The target is a helix-turn-helix type 11 domain-containing protein from Haloarculaceae, and the sequence used here may be just one domain of it. The site combines a short strand near its N-terminus with a loop and the helices on either side.

Target sequence: MARRVSVTDDEILEQFEMVDAPVRTAPEMAQELPIGQDGLRRRLKELEGEGRVVSRQVGARSVVWWKASIEASAAPES

The binder is a nanobody, which reaches the site through three loops, CDR1, CDR2 and CDR3.

Starting sequence: QVQLQESGGGLVQAGGSLRLSCAASGSISRINIMGWYRQAPGKEREFVATITRGGTANYADSVKGRFTISRDNAKNTVYLQMNSLKPEDTAVYYCAVWAVLSDDDEDAEVYWGQGTQVTVSS

Both chains are numbered sequentially, without an antibody numbering scheme. Every structure here, and every verdict on whether binding rises, falls or holds, comes from computation rather than measurement. Each step makes substitutions in the working design, the best binder so far.

## Step 1: Positions 54 and 107

Binder Gly54 makes a backbone hydrogen bond with target Gln31, while Asp107 forms a salt bridge with target Arg4 and touches Ser6. What does Gly54Ser/Asp107Glu do?

Prediction: It ranks about the same, so the working design stays. Ser54 bonds to target Glu32 instead. Glu107 loses the salt bridge but lies along target Arg4, Val5 and Ser6, bonding to Ser6. The gains and losses may cancel.

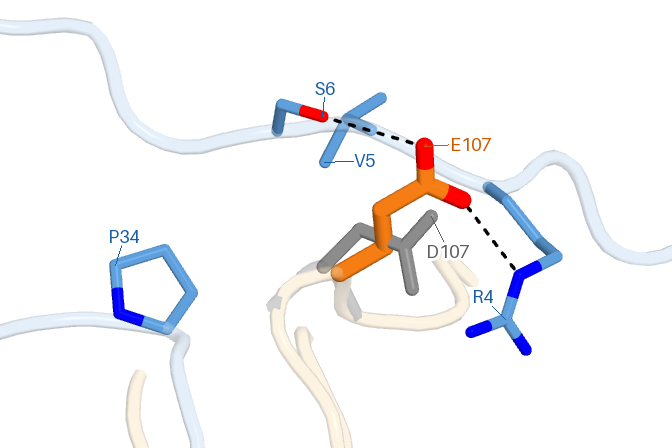
Asp107Glu, with the old side chain gray, the new one orange and target Arg4, Val5, Ser6 and Pro34 blue. Dashes in these pictures mark polar contacts in a single prediction; only those that persist from model to model count as bonds in the text.

## Step 2: Positions 52, 105, 108 and 109

Binder Thr52 hydrogen-bonds to target Glu32, and Glu109 pairs with target Arg4. Asp105 and Ala108 make backbone bonds with target Gly36 and Val5, respectively. How does Thr52Gln/Asp105Asn/Ala108Pro/Glu109Leu fare?

Prediction: It ranks far worse, with no reliable binding mode. Proline lacks a backbone NH and could disrupt pairing with the target strand, though any of the four may contribute.

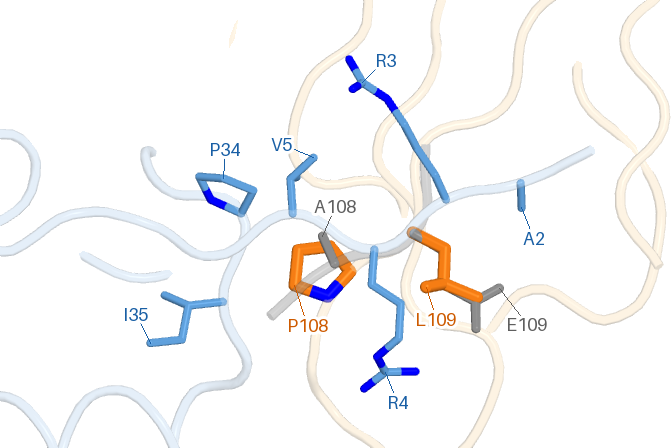
Ala108Pro/Glu109Leu overlaid on the earlier pose, near target Arg4, Val5 and Pro34.

## Step 3: Positions 32 and 110

Binder Asn32 hydrogen-bonds to the backbone of target Ala30 and Leu33. Val110 pairs its backbone with target Arg3 and rests on Val5. What follows from Asn32Val/Val110Trp?

Prediction: Binding is predicted to diminish sharply, and the model cannot place the binder confidently. Valine's side chain cannot hydrogen-bond, and tryptophan may crowd the strand.

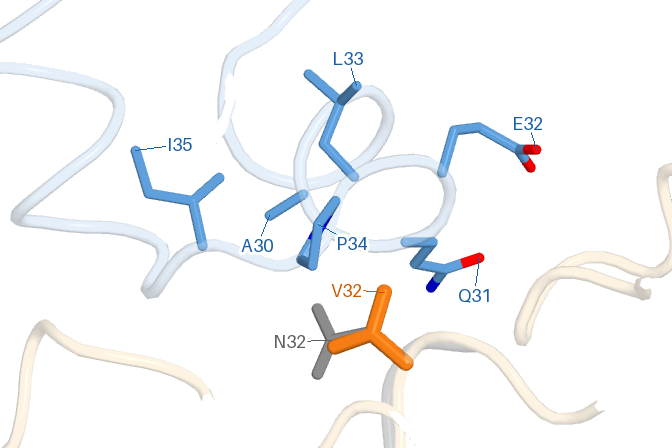
Asn32Val overlaid on the earlier pose, near target Ala30, Leu33 and Pro34.

## Step 4: Positions 53, 56, 100 and 110

Binder Arg53 holds target Gln31 through its backbone, and Thr56 bonds to target Glu32. Val100 touches target Pro34 and Ile35, and Val110 lies against the strand. Where does Arg53Gln/Thr56Phe/Val100Trp/Val110Gln land?

Prediction: It is computed to be highly unfavorable, and the docking is uncertain. Lost hydrogen bonding at 56 or added bulk at 100 and 110 could be responsible.

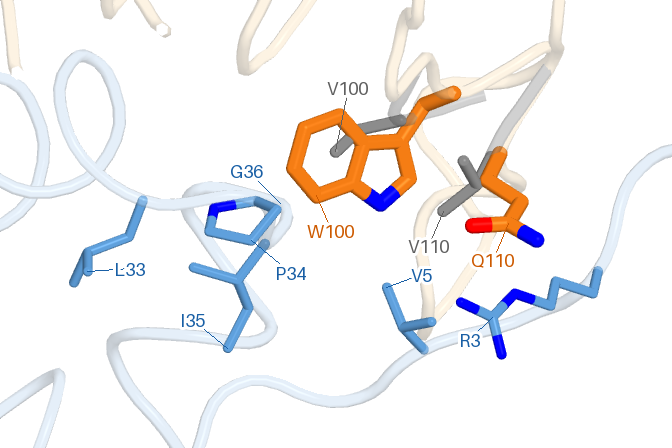
Val100Trp/Val110Gln overlaid on the earlier pose, near target Arg3, Val5, Pro34 and Ile35.

## Step 5: Positions 101 and 107

Binder Leu101 has no lasting contact with the target, and Asp107 has its salt bridge to target Arg4. What comes of Leu101Arg/Asp107Gln?

Prediction: The pair is predicted to improve binding and enters the working design. Gln107 hydrogen-bonds to target Arg4 and Ser6 and lies along the strand, while Val100 loses touch with target Pro34. Arg101 finds no stable partner, so the glutamine's longer reach and versatile amide are the likelier explanation, though neither substitution is tested alone.

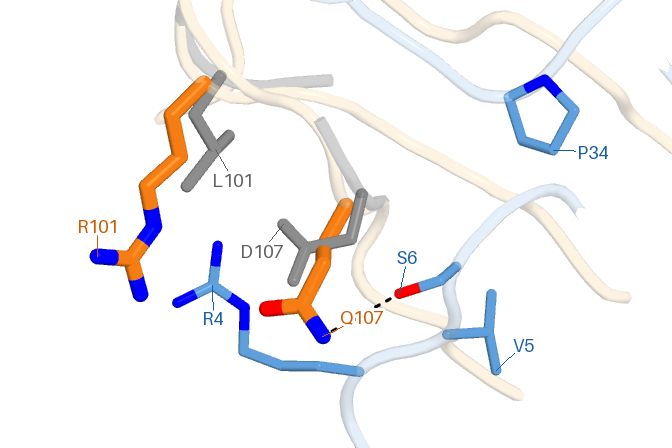
Leu101Arg/Asp107Gln with target Arg4, Val5 and Ser6.

## Step 6: Positions 52 and 106

Binder Thr52 bonds to target Glu32. Glu106 forms a salt bridge with target Arg42 and touches Gly39 and Arg43. How does the interface take Thr52His/Glu106Tyr?

Prediction: The variant is predicted to bind far worse, with no dependable pose. Both rings add bulk, and tyrosine removes a negative charge facing arginine, so either may be costly.

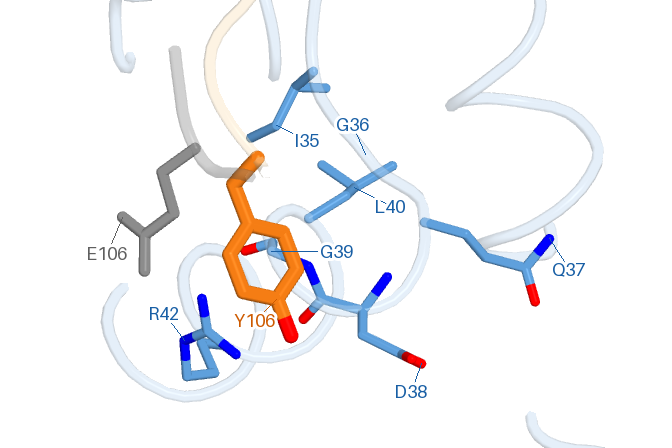
Glu106Tyr overlaid on the earlier pose, near target Gly39 and Arg42.

## Step 7: Positions 33 and 100

Binder Ile33 rests on target Pro34, and Val100 on target Ile35. Both replacements in Ile33Leu/Val100Thr keep roughly the same size, so what happens?

Prediction: The design ranks worse. Thr100 still meets target Ile35, but Leu33 loses its hold, and binder Asn32 drops its bonds to the backbone of target Ala30 and Ile35. Isoleucine's branching close to the backbone may help seat CDR1.

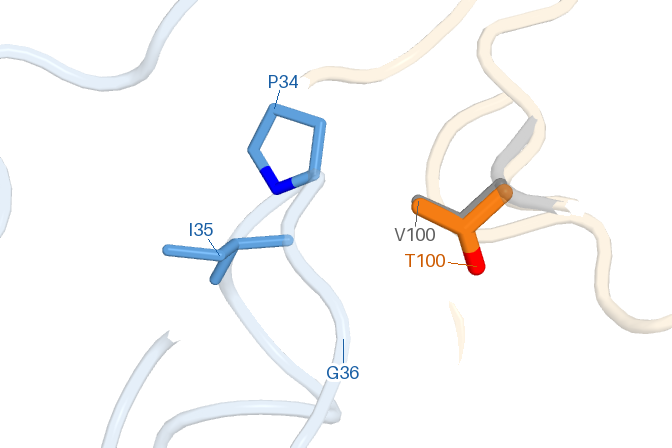
Val100Thr with target Pro34, Ile35 and Gly36.

## Step 8: Positions 103 and 109

Binder Asp103 makes backbone bonds with target Gln37, Asp38 and Gly39, its charge close to the like charge of Asp38. Glu109 now only grazes target Arg3 and Arg4. What is the effect of Asp103Leu/Glu109Lys?

Prediction: It is predicted to impair binding severely, leaving no trustworthy complex. Lysine may be repelled by the arginines, and leucine may suit the polar start of the target helix poorly.

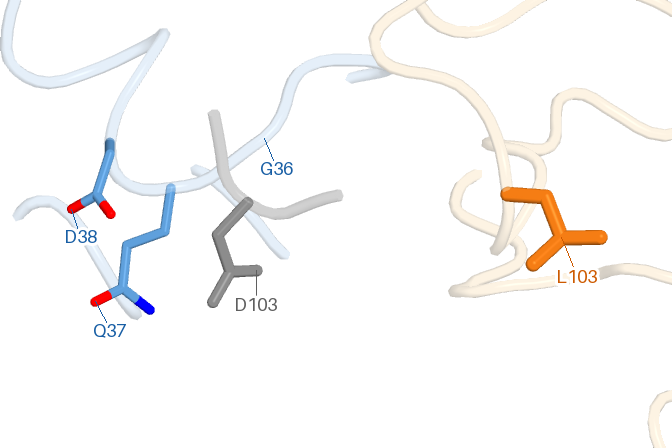
Asp103Leu overlaid on the earlier pose, near target Gly36, Gln37 and Asp38.

## Step 9: Positions 33 and 106

Binder Ile33 sits against target Pro34, and Glu106 pairs with target Arg42. What does Ile33Leu/Glu106Asp bring?

Prediction: The pair is computed to be unfavorable. Asp106 touches target Ile35 and Gly39 without the salt bridge, although Asp105 gains one with target Arg4. Leu33 again loses contact, which makes it the common suspect in steps 7 and 9.

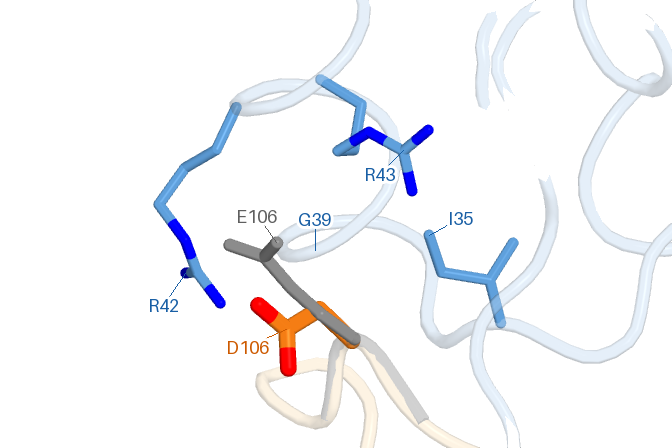
Glu106Asp with target Ile35, Gly39, Arg42 and Arg43.

## Step 10: Positions 32 and 52

Binder Asn32 bonds to the backbone of target Ala30, Leu33 and Ile35, while Thr52 bonds to and leans on target Glu32. How does Asn32Gln/Thr52Gly compare?

Prediction: It is predicted to boost binding and becomes the working design. Gln32 keeps those bonds, and Gly52 hardly reaches the target. Binder Ile33 now also touches target Glu32 and Leu33, and the Gly54 backbone switches from target Gln31 to Glu32. Removing the threonine may let the loops settle closer.

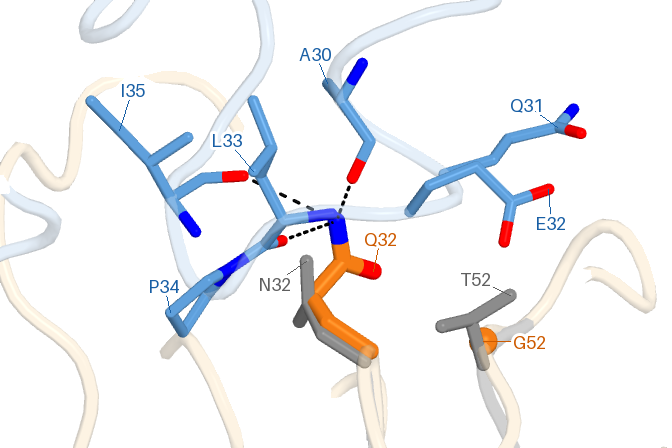
Asn32Gln/Thr52Gly with target Ala30 through Ile35.

## Step 11: Positions 33, 100, 107 and 109

Binder Ile33 and Val100 flank the target loop. Gln107 bonds to target Arg4 and Ser6, and Glu109 again pairs with Arg4. What about Ile33Phe/Val100Thr/Gln107Asp/Glu109Leu?

Prediction: This set ranks much worse and yields no convincing pose. Phenylalanine may not fit against the loop, and leucine offers target Arg4 no polar partner, but the causes cannot be separated.

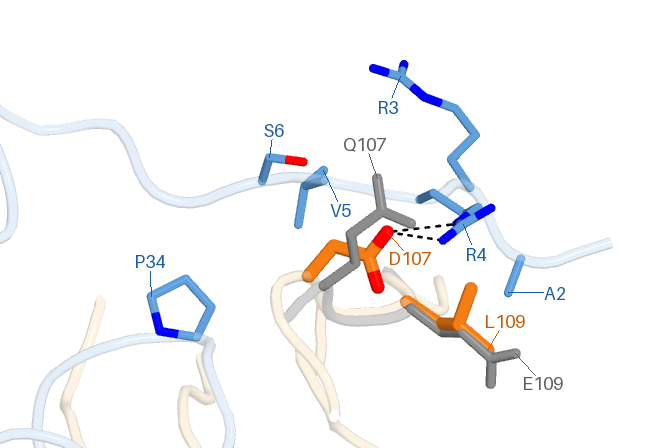
Gln107Asp/Glu109Leu with target Arg4, Val5 and Ser6.

## Step 12: Positions 32, 53, 105 and 106

Binder Gln32 bonds to the target loop's backbone, and Arg53 holds target Gln31. Asp105 and Glu106 form salt bridges with target Arg4 and Arg42, respectively. What results from Gln32Leu/Arg53Gln/Asp105Phe/Glu106Gln?

Prediction: Predicted binding diminishes greatly, and the binder's placement is unresolved. Removing the amide at 32 and both acids plausibly costs too many polar anchors.

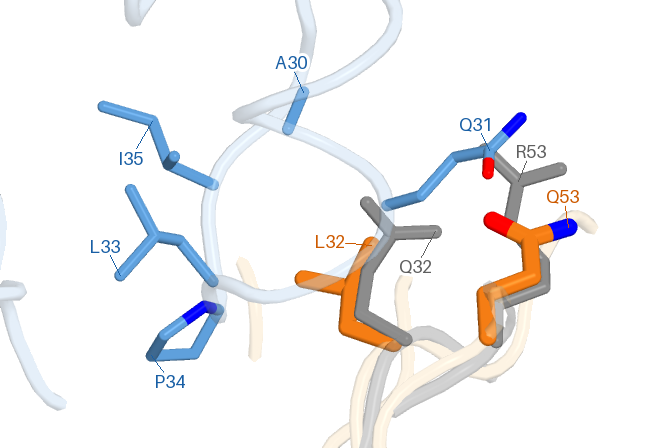
Gln32Leu/Arg53Gln overlaid on the earlier pose, near target Ala30, Gln31 and Leu33.

## Step 13: Positions 54, 105, 106 and 109

The backbone of binder Gly54 bonds to target Glu32. Asp105 and Glu109 pair with target Arg4, and Glu106 with target Arg42. How does Gly54Asn/Asp105Gly/Glu106Ser/Glu109Gly rank?

Prediction: It ranks far worse, without a credible docked structure. The acids behind those salt bridges are gone, and the new glycines may loosen CDR3.

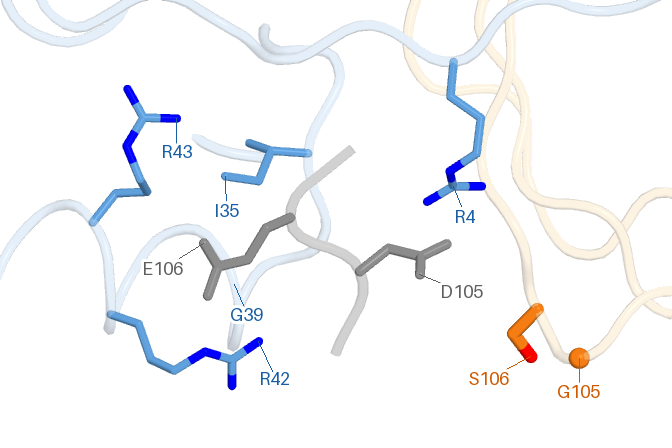
Asp105Gly/Glu106Ser overlaid on the earlier pose, near target Arg4, Gly39 and Arg42.

## Step 14: Positions 102 and 103

Binder Ser102 only brushes target Gly36. Asp103, besides its backbone bonds, now hydrogen-bonds to and rests on target Gln37, still near Asp38. What does Ser102His/Asp103Tyr change?

Prediction: The variant is predicted to bind worse. His102 stays peripheral, and Tyr103 keeps only the backbone bonds. Binder Asp105 also loses its salt bridge with target Arg4. These losses appear to outweigh any relief from charge repulsion.

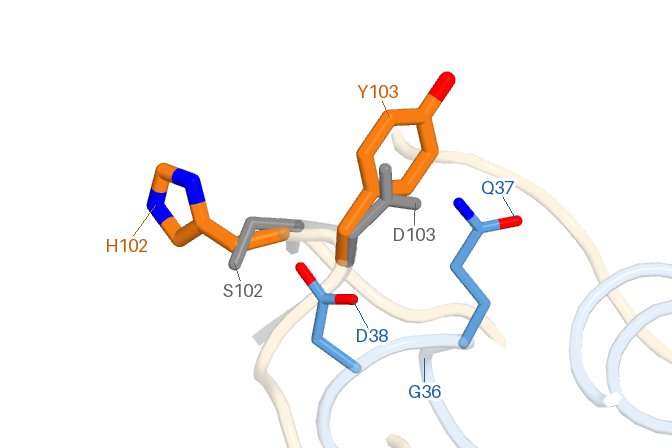
Ser102His/Asp103Tyr with target Gly36, Gln37 and Asp38.

## Step 15: Positions 52, 55, 108 and 111

Binder Gly52 and Gly55 skim target Glu32. Ala108 pairs with target Val5 and sits against Pro34, while Tyr111 touches target Ala2. Where does Gly52His/Gly55Ala/Ala108His/Tyr111Phe leave the design?

Prediction: It is computed to be strongly unfavorable, and no pose is well supported. Histidine may need more room than 52 or 108 offers.

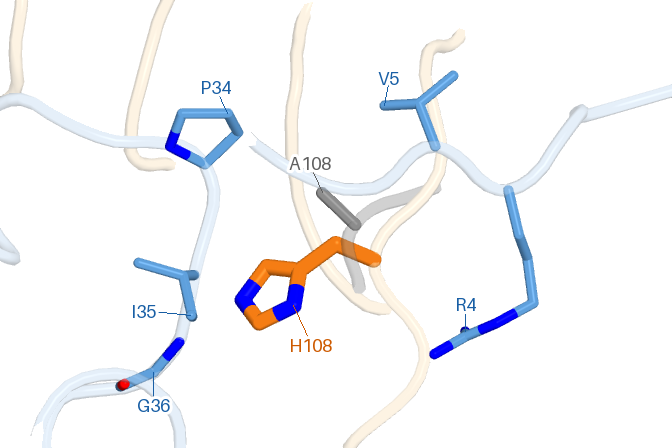
Ala108His overlaid on the earlier pose, near target Val5 and Pro34.

## Step 16: Positions 55, 106, 109 and 110

Binder Gly55 skims target Glu32, while Glu106 and Glu109 pair with target Arg42 and Arg4, respectively. Val110 bonds to the backbone of target Arg3 and rests on Val5. What follows from Gly55Arg/Glu106Asp/Glu109Thr/Val110Asn?

Prediction: The set ranks better and joins the working design. Asp106 keeps the salt bridge, unlike in step 9. Thr109 bonds to target Arg4 and touches Ala2, Asn110 retains only the backbone pairing, and Arg55 remains marginal. Binder Gln32 loses contact with target Leu33 and Pro34, while Asp103 no longer sits close to target Asp38. These mixed changes do not clearly explain the gain.

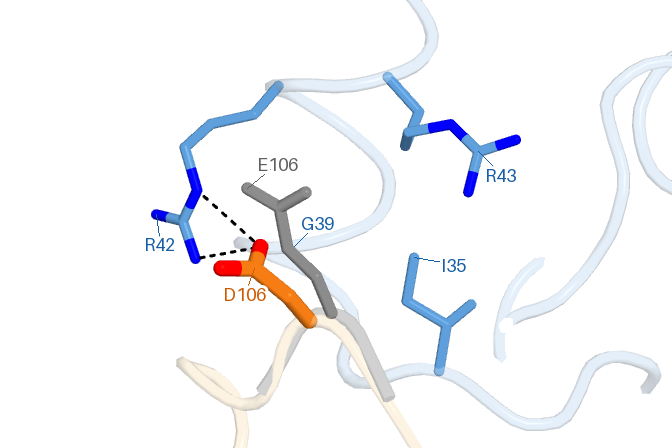
Glu106Asp with target Ile35, Gly39, Arg42 and Arg43.

## Step 17: Positions 107 and 108

Binder Gln107 lies along the target strand and bonds to Ser6, while Ala108 sits between target Val5 and Pro34. What is the effect of Gln107Pro/Ala108Leu?

Prediction: The pair is predicted to impair binding greatly, with no reliable pose. Proline removes the side-chain amide and may distort the backbone, and leucine may overfill the alanine's space.

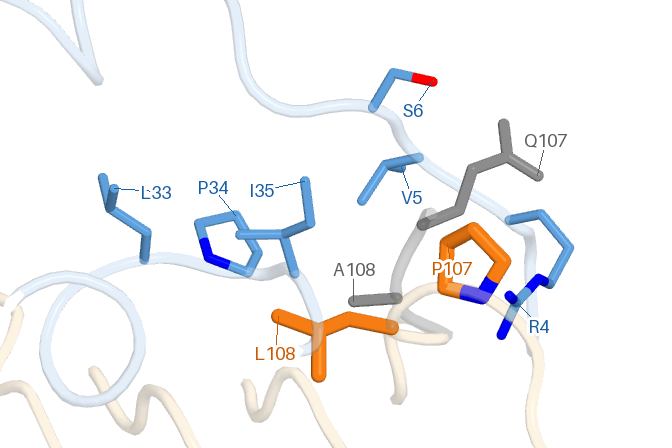
Gln107Pro/Ala108Leu overlaid on the earlier pose, near target Val5, Ser6 and Pro34.

## What the target wants

The best design comes from step 16 and carries Asn32Gln/Thr52Gly/Gly55Arg/Leu101Arg/Glu106Asp/Asp107Gln/Glu109Thr/Val110Asn. It ranks far better than the start, and its modelled interface is moderately confident.

Final sequence: QVQLQESGGGLVQAGGSLRLSCAASGSISRIQIMGWYRQAPGKEREFVATIGRGRTANYADSVKGRFTISRDNAKNTVYLQMNSLKPEDTAVYYCAVWAVRSDDDDQATNYWGQGTQVTVSS

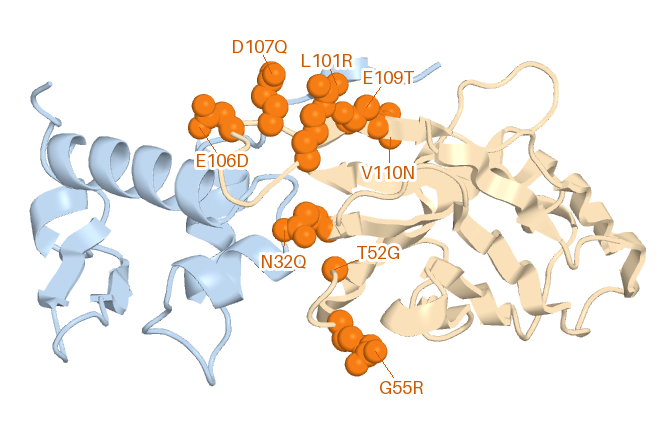
The final complex, with the target pale blue, the binder pale orange and side chains that differ from the start as orange spheres.

The predictions favor a CDR3 whose backbone pairs with target Val5 and Arg3 through positions 108 and 110. Along this stretch they favor glutamine at 107, alanine at 108, a polar partner for target Arg4 at 109 and a compact residue at 110. Just before it, binder Asp103 meets the start of a target helix, and acids at 104 to 106 pair with target Arg42 and Arg4.

Around the target loop, they favor an amide at binder position 32 for backbone hydrogen bonds, with Ile33, Trp98 and Val100 supplying nonpolar contact. In CDR2, glycine at 52 accompanies a backbone bond from Arg53 to target Gln31 and bonds from Gly54 and Thr56 to target Glu32.

They disfavor designs with proline at 107 or 108, bulk at 52, 108 or 110, nonpolar residues at 32 or 109, replacements for binder Ile33, or no acid at 103 or 106. Because every substitution comes with others, these preferences remain inferences from computed combinations.